Mutating an antibody Fv against a thioredoxin-like protein

The target was a thioredoxin-like fold domain-containing protein from unclassified Deltaproteobacteria.

Target sequence: MSIEIIILTAPGCTTCGQAKATVQKVVEQGRQEFPGLSYRTVDVAESPEIGTQYGVLSTPAIIINDTLAFRGVPKEKALIKKLESLCM

Starting Fv, with heavy (HC) and light (LC) chains each numbered sequentially: VH: EVQLVESGGGLVQPGGSLRLSCAASGFTISDYLIHWVRQAPGKGLEWVARIKKGDNLIRYADSVKGRFTISADTSKNTAYLQMNSLRAEDTAVYYCAREIGDDEDNNYAIEYWGQGTLVTVSS VL: DIQMTQSPSSLSASVGDRVTITCRASQDLDLDGRQDLAWYQQKPGKAPKLLIYWGTNLQSGVPSRFSGSGSGTDFTLTISSLQPEDFATYYCQQEYFGRFTFGQGTKVEIK

The predicted pose of the binder on its target:
Amino acid sequence: MSIEIIILTAPGCTTCGQAKATVQKVVEQGRQEFPGLSYRTVDVAESPEIGTQYGVLSTPAIIINDTLAFRGVPKEKALIKKLESLCM
Amino acid sequence: EVQLVESGGGLVQPGGSLRLSCAASGFTISDYLIHWVRQAPGKGLEWVARIKKGDNLIRYADSVKGRFTISADTSKNTAYLQMNSLRAEDTAVYYCAREIGDDEDNNYAIEYWGQGTLVTVSS
Amino acid sequence: DIQMTQSPSSLSASVGDRVTITCRASQDLDLDGRQDLAWYQQKPGKAPKLLIYWGTNLQSGVPSRFSGSGSGTDFTLTISSLQPEDFATYYCQQEYFGRFTFGQGTKVEIK
């Protein structure tokens, strides 16, 4: 099963770097447990429709498999638990 | 008072099956992560499986995956370990265990352990 | 590969000695600024007993002579003044994406 994480960012977002770092760490550590786990970053200033599509009012925001999963920087454990629930 | 009581251990031949039970009291089993941990005679601790029934979070050790099934019956407040295709290396005392606290800000440590039930797989 | 490596596998010490047991994880155990590591004590014929959780937090009812330290991949359990009742085997334990892994254990014998 493949799982795609999309990190929504914007110019001037002071915590977006932290959100990227958190997602990157979890993805790198979890590759053996979640084959096909990937992530990418989308700048909402360049693609504003994605923010509207998911009801995102601020960045960072984390989309997992087409669903808004987190607003703000996620806690690492919460992100891991969300990934576990998708691989059932 | 929180208690976990295992039962169902015994002697079984290789290739056989057993079902272990873990009767819980003092808490609602579906609210917590419940583990099975085993210990072969004279050896260290080996994690086997975990479940949180309420969240349907189930994980297995690679050594038992495909042979063992962990489950819970909320109406009986009991967790189970169905063990199929048993092998000599499955011989151990099997502990039922509960993590500290519920889902929020949990660490991943086991606070409560049962007394253990012995499973012996021998010809 | 998920591994927990404990050192030493066994030791002998006298009552009153400071005892140090180390545990190395195959991966960084920091989660949200907390160390996802626990320590257990097991006496012969008994179930394990939790001593330390989150790397450094002492479980209720555990004597203050026990302490946990370390971060990342390297962790230490210290008994500041060994008592006769501390004869036991000690295990570290980590969680990796819903899987628990125990160290192989350290047997502490009193001289």

Every structure and binding outcome here came from computation rather than experiment.

The first mutant, with asparagine in place of LC Asp32, was predicted to bind far less avidly than its parent, the starting Fv. The aspartate had lain against target Lys75 and Glu76 and hydrogen-bonded to the backbone of Glu76 and Lys77. With asparagine, the Fv could not be placed reliably. Those target residues begin a helix, where exposed backbone NH groups suit a carboxylate, and that benefit probably outweighed repulsion from Glu76.

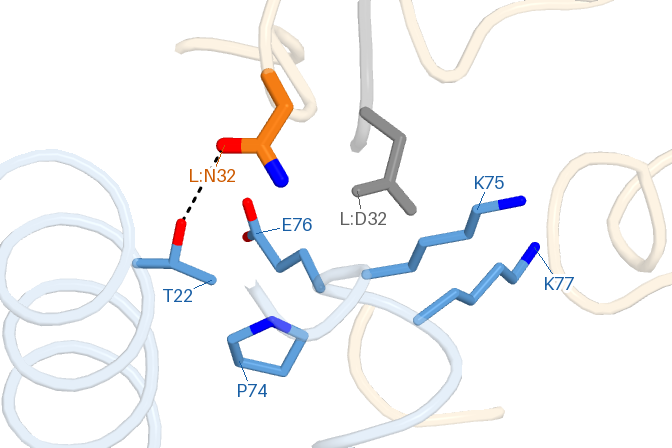
LC Asp32 (gray) and the asparagine replacing it (orange), beside target Lys75, Glu76 and Lys77 (blue). In every panel, a dashed line is a polar contact in that particular model; the description keeps to bonds found in a majority of the models.

Next came tryptophan in place of LC Leu31, and the prediction was enhanced binding. Leucine had only grazed target Glu76, Lys77 and Ile80, whereas the indole rested on all three and on Lys25. The larger ring presumably filled space over Ile80 and the aliphatic stems of its charged neighbours. Elsewhere, HC Arg59 gained a salt bridge to target Glu84 and contact with Met88. This mutant became the parent.

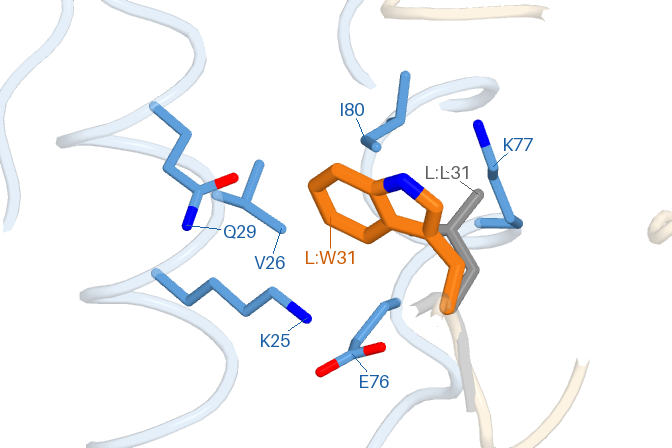
Tryptophan in place of LC Leu31, with target Lys25, Glu76, Lys77 and Ile80.

Threonine in place of HC Arg59, glycine in place of HC Glu104 and proline in place of LC Glu95 were examined together. Predicted binding was greatly diminished, and no dependable binding mode emerged. Arg59 had paired with target Glu33 and Glu84, and Glu95 with target Lys77, while Glu104 had no regular partner. The lost salt bridges were a plausible cause, though proline might also have distorted CDR-L3.

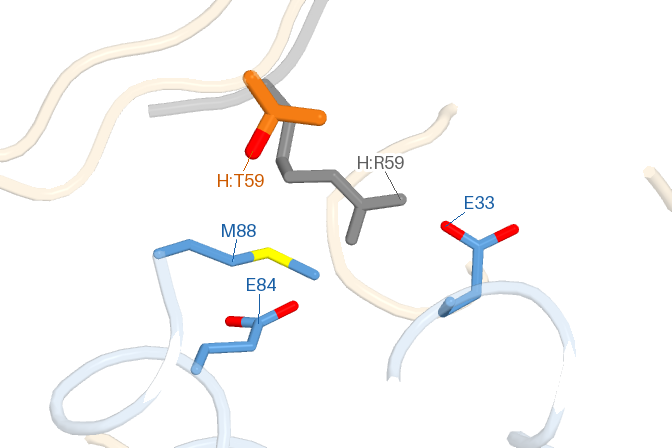
Threonine in place of HC Arg59, superposed on the parent's pose, with target Glu33, Glu84 and Met88.

With lysine in place of LC Tyr96, leucine in place of LC Phe97 and glutamate in place of LC Arg99, the modelled complex seemed much more loosely bound. Tyr96 had hydrogen-bonded to target Gln29, Phe97 had covered target Gln29, Gly30, Glu33, Phe34 and Ile80, and Arg99 had paired with Glu33. The Fv shifted, leaving the lysine and glutamate unpartnered and the leucine brushing target Tyr54 and Gly55. Both removing the phenyl ring and reversing the charge beside Glu33 could have contributed.

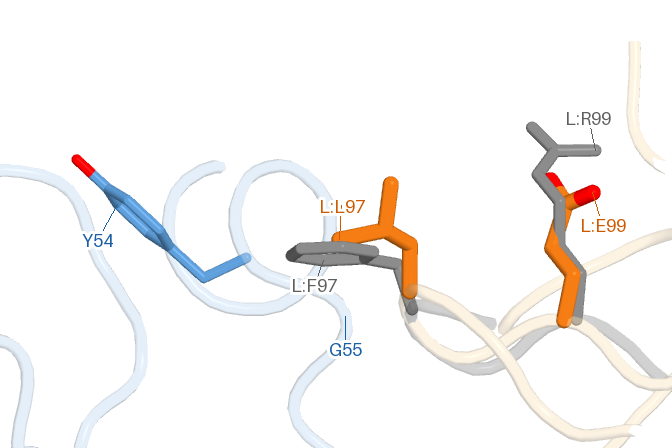
Leucine and glutamate in place of LC Phe97 and Arg99, with the parent superposed on the new pose, beside target Tyr54 and Gly55.

For the mutant with leucine in place of HC Asn107, phenylalanine in place of HC Tyr108 and serine in place of LC Asp32, predicted affinity sank below the parent's. Phenylalanine kept the contact with target Lys77, and leucine gave up only a marginal one with target Lys81. Serine hydrogen-bonded to target Glu76 but lacked the aspartate's hold on the helix backbone, which seemed the likeliest cost among the three.

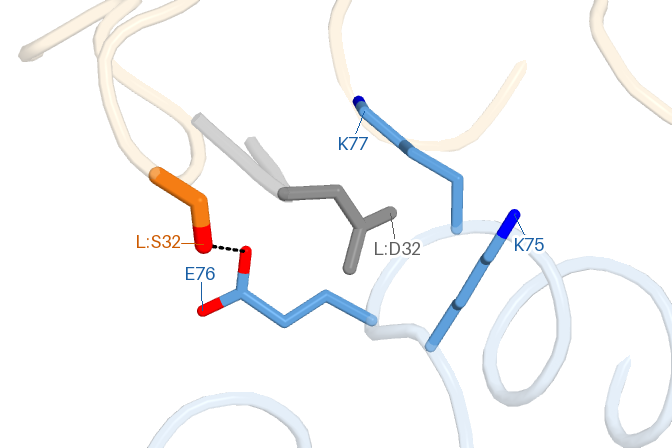
Serine in place of LC Asp32, with target Lys75, Glu76 and Lys77.

The Fv with phenylalanine in place of HC Asn56, glutamate in place of HC Asp105 and arginine in place of LC Phe97 was expected to bind about as avidly as the parent. It sat differently, however. The new phenylalanine lay on target Phe34, Pro35 and Cys87, while the arginine bonded to the target's Gln29 backbone and paired with Glu33. These contacts may have offset the loss of Phe97's broad packing. The parent was kept.

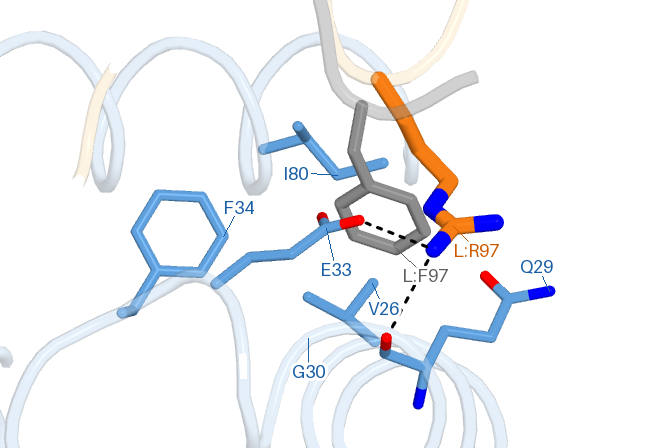
Arginine in place of LC Phe97, with target Gln29, Glu33, Phe34 and Ile80.

For isoleucine in place of HC Leu57, the prediction was essentially unchanged binding. Both isomers lay against target Glu84 and Ser85, so the branch point apparently mattered little, and leucine stayed.

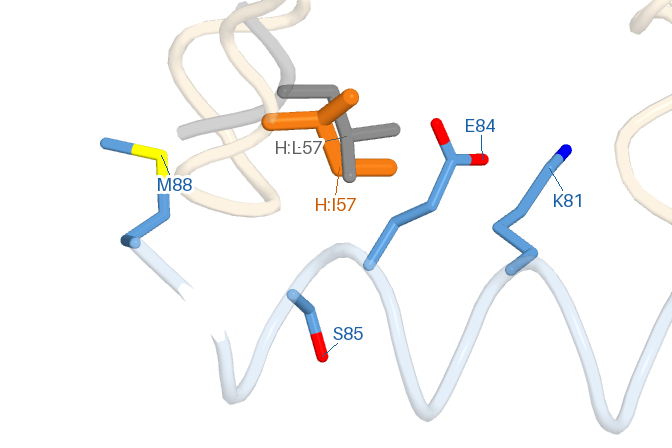
Isoleucine in place of HC Leu57, with target Glu84 and Ser85.

Asparagine in place of LC Tyr96 was examined next, and computed binding was largely unaffected. The hydrogen bond to target Gln29 disappeared, as did the salt bridge from LC Arg99 to target Glu33, suggesting that neither was essential. The mutation was not carried forward.

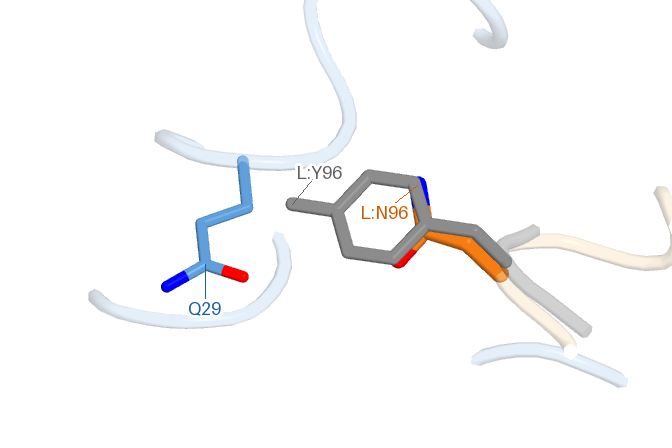
Asparagine in place of LC Tyr96, with target Gln29.

With asparagine in place of HC Asp105, histidine in place of HC Tyr108 and asparagine in place of LC Asp36, the complex was predicted to be far more loosely bound. It had no trustworthy pose. In the parent, Asp36 had formed a salt bridge with target Lys77, Tyr108 had leaned on that lysine, and Asp105 had skimmed it and target Lys81. Removing two carboxylates near this basic patch probably hurt, though no mutation was tested alone.

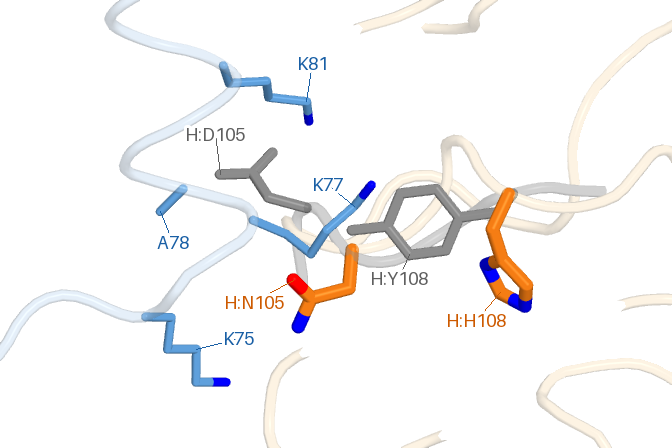
Asparagine and histidine in place of HC Asp105 and Tyr108, with target Lys75, Lys77 and Lys81.

The predicted affinity of the mutant with tryptophan in place of HC Glu104 stayed about level with the parent's. Neither side chain engaged the target consistently, so the indole apparently had nothing to bury itself against. Glutamate was retained.

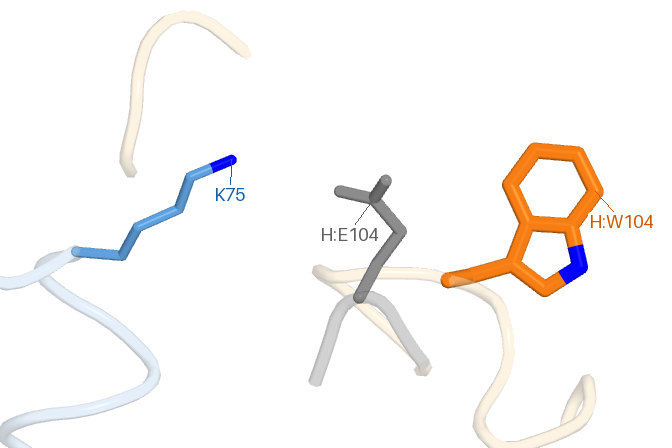
Tryptophan in place of HC Glu104, with target Lys75.

The Fv with aspartates in place of HC Asn106 and HC Tyr108, plus leucine in place of HC Ile110, was expected to bind about as avidly as the parent. Asp106 settled against target Lys77, Asp108 formed a salt bridge to it, and position 110 remained uninvolved. Ring packing may have been traded evenly for an ion pair, with LC Asp36 and Glu95 already serving that lysine. The parent stood.

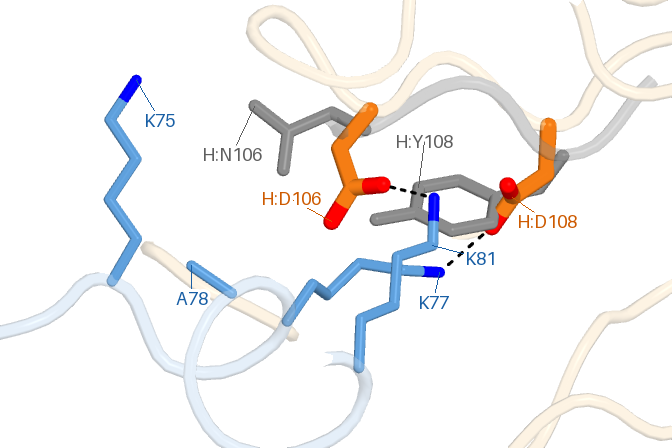
Aspartates in place of HC Asn106 and Tyr108, with target Lys75, Lys77 and Lys81.

Then came phenylalanine in place of HC Leu33, aspartate in place of HC Tyr108 and lysine in place of LC Arg99. The prediction was enhanced binding, and this became the parent. Phe33 reached target Lys81, where leucine had made no lasting contact. Asp108 only brushed target Lys77, and Lys99 preserved the salt bridge to target Glu33. A ring against the stem of Lys81 was an attractive explanation, but no mutant isolated it.

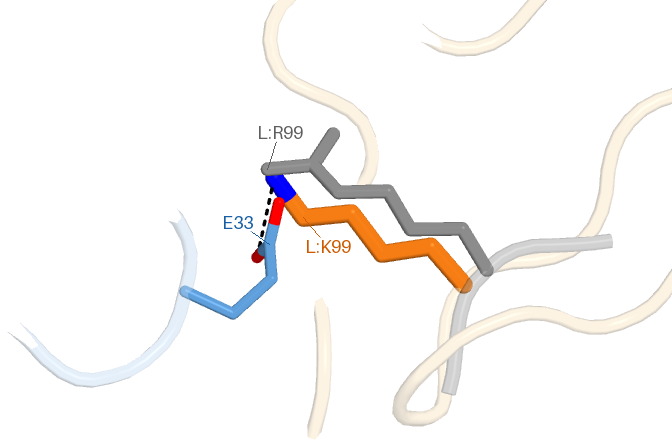
Lysine in place of LC Arg99, with target Glu33.

When the reversion to arginine in place of LC Lys99 was examined, predicted binding was essentially unaffected. Either cation paired with target Glu33, so the preceding gain probably arose from one or both HC mutations. Lysine stayed.

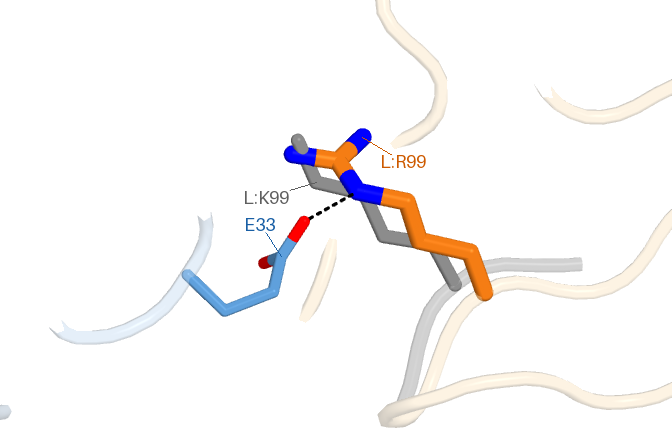
Arginine in place of LC Lys99, with target Glu33.

With tyrosine in place of HC Arg50, tryptophan in place of LC Tyr96 and tyrosine in place of LC Phe97, the modelled complex seemed far more loosely bound. The LC rings still met target Gln29, and Tyr97 covered the same patch as phenylalanine. But Arg50's salt bridge to target Glu84 was gone, and Tyr50 lay on target Lys77 instead. The Fv shifted, and CDR-H2 lost contacts with target Ser85 and Met88, suggesting that Arg50 had helped hold that loop in register.

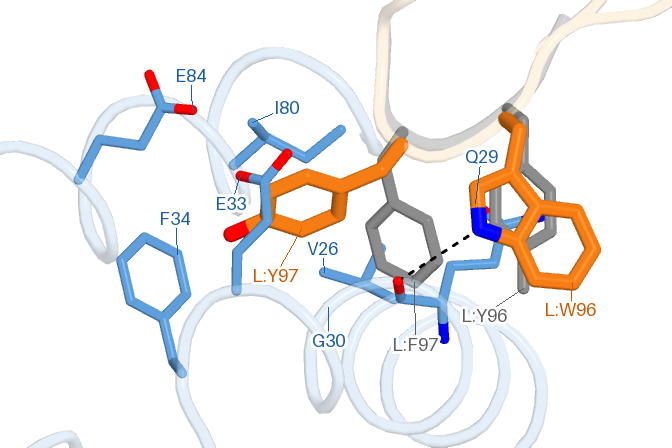
Tryptophan and tyrosine in place of LC Tyr96 and Phe97, with the parent superposed on the new pose, beside target Gln29, Glu33 and Phe34.

For the mutant with proline in place of HC Arg50 and tryptophans in place of HC Arg59 and LC Phe97, predicted affinity fell far below the parent's. Both indoles found surface, Trp59 on target Glu33, Phe34 and Met88, and Trp97 as far as target Leu83. However, the arginines' salt bridges to target Glu84 and Glu33 vanished, and the shifted pose drew HC Leu57 off the helix. Added packing apparently could not replace charge pairing, although proline may have imposed its own strain.

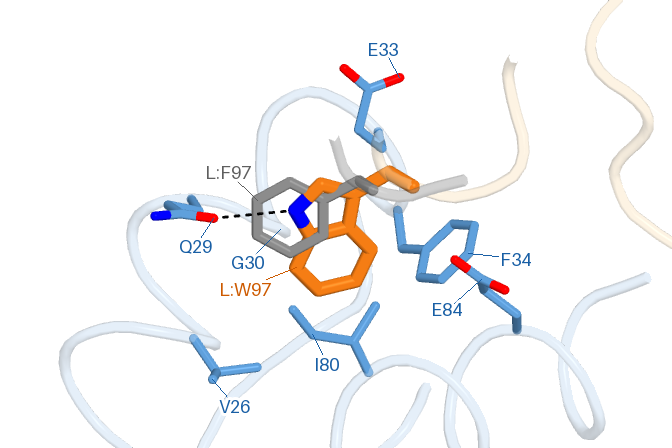
Tryptophan in place of LC Phe97, with target Val26, Gln29, Phe34 and Ile80.

The Fv with proline in place of HC Glu104 was expected to bind about as avidly as the parent. Neither residue held the target, and a new salt bridge between HC Asp108 and target Lys81 brought no evident benefit. The proline was not kept.

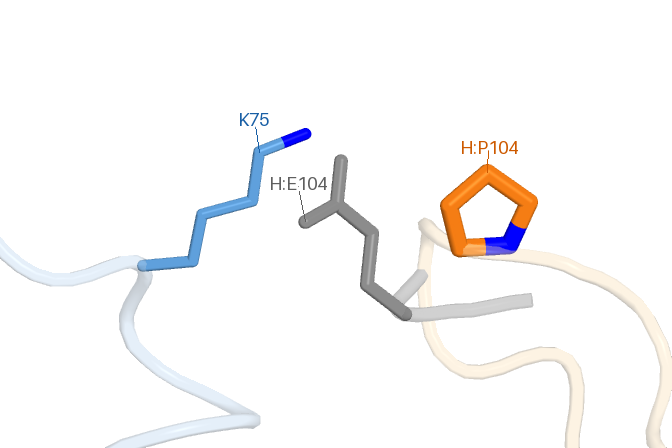
Proline in place of HC Glu104, with target Lys75.

For aspartate in place of LC Tyr96, tryptophan in place of LC Phe97 and asparagine in place of LC Gly98, the prediction was sharply reduced binding. The contacts explained this poorly. Trp97 covered the same target residues, Asn98 gained a hydrogen bond to target Glu84, and the lost bond to target Gln29 had earlier seemed dispensable. Crowding by the indole or loop strain without glycine were possibilities.

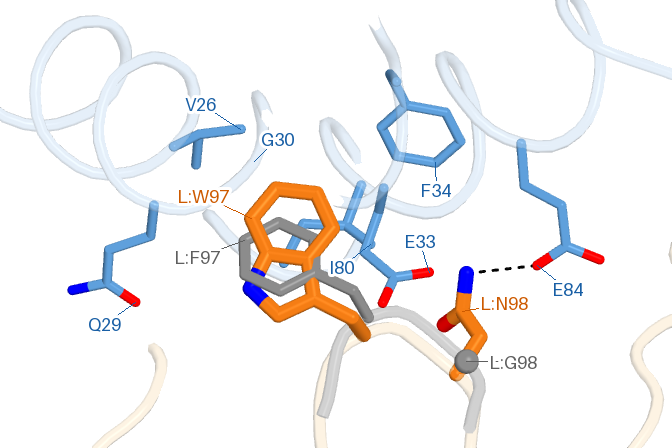
Tryptophan and asparagine in place of LC Phe97 and Gly98, with target Gln29, Phe34, Ile80 and Glu84.

Leucine in place of HC Phe33, tyrosine in place of HC Glu104 and glycine in place of LC Asp32 were examined together, and computed binding was greatly diminished. Tyr104 gained contact with target Ala78 and Lys81, but Leu33 scarcely reached that lysine. Gly32 kept only its main-chain hydrogen bond to target Glu76. The missing carboxylate was again a likely cause, perhaps compounded by the loss of Phe33.

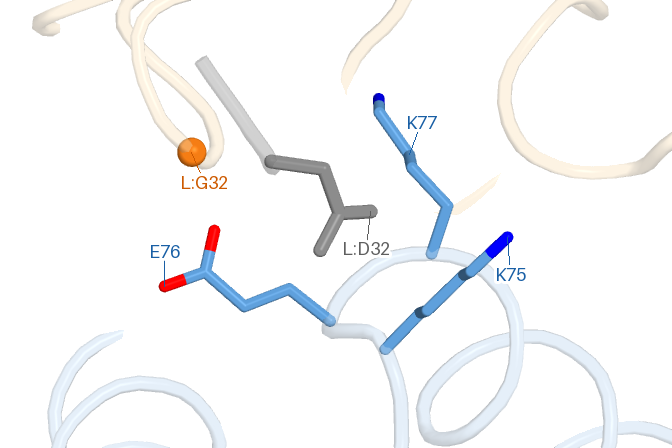
Glycine in place of LC Asp32, with target Lys75, Glu76 and Lys77.

The best design overall carried LC Trp31, LC Lys99, HC Phe33 and HC Asp108. It was predicted to bind far better than the starting Fv, with moderate confidence in the modelled interface.

Final sequence: VH: EVQLVESGGGLVQPGGSLRLSCAASGFTISDYFIHWVRQAPGKGLEWVARIKKGDNLIRYADSVKGRFTISADTSKNTAYLQMNSLRAEDTAVYYCAREIGDDEDNNDAIEYWGQGTLVTVSS VL: DIQMTQSPSSLSASVGDRVTITCRASQDLDWDGRQDLAWYQQKPGKAPKLLIYWGTNLQSGVPSRFSGSGSGTDFTLTISSLQPEDFATYYCQQEYFGKFTFGQGTKVEIK

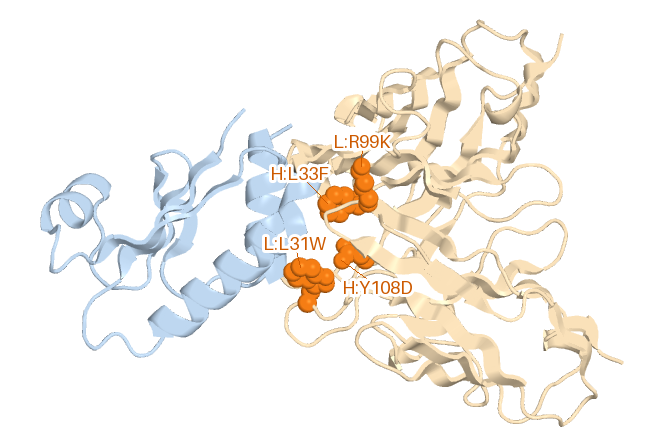
The final complex, with the target pale blue, the Fv pale orange and side chains that differ from the start as orange spheres.

The predictions favored a binder that matched both charged regions of this mostly helical site. Target Glu33 and Glu84 were met by arginines at HC 50 and 59 and either lysine or arginine at LC 99. Target Lys77 was met by LC Asp36 and Glu95, although the case for keeping these salt bridges rested on combined mutations. The clearest requirement was aspartate at LC 32, against the backbone of target Glu76 and Lys77, where even asparagine was a poor substitute.

Around those charges, the predictions favored tryptophan at LC 31 over target Lys25 and Ile80, phenylalanine at LC 97 against target Gly30, Phe34 and Ile80, and possibly phenylalanine at HC 33 on target Lys81. HC 57, HC 104 and LC 96 tolerated the single mutations tried, without gain. They argued against neutralizing the CDR-L1 aspartates, trading the CDR-H2 arginines for uncharged residues, or rebuilding CDR-L3 around Phe97, whose replacement broke even only once, with other mutations and in a different pose.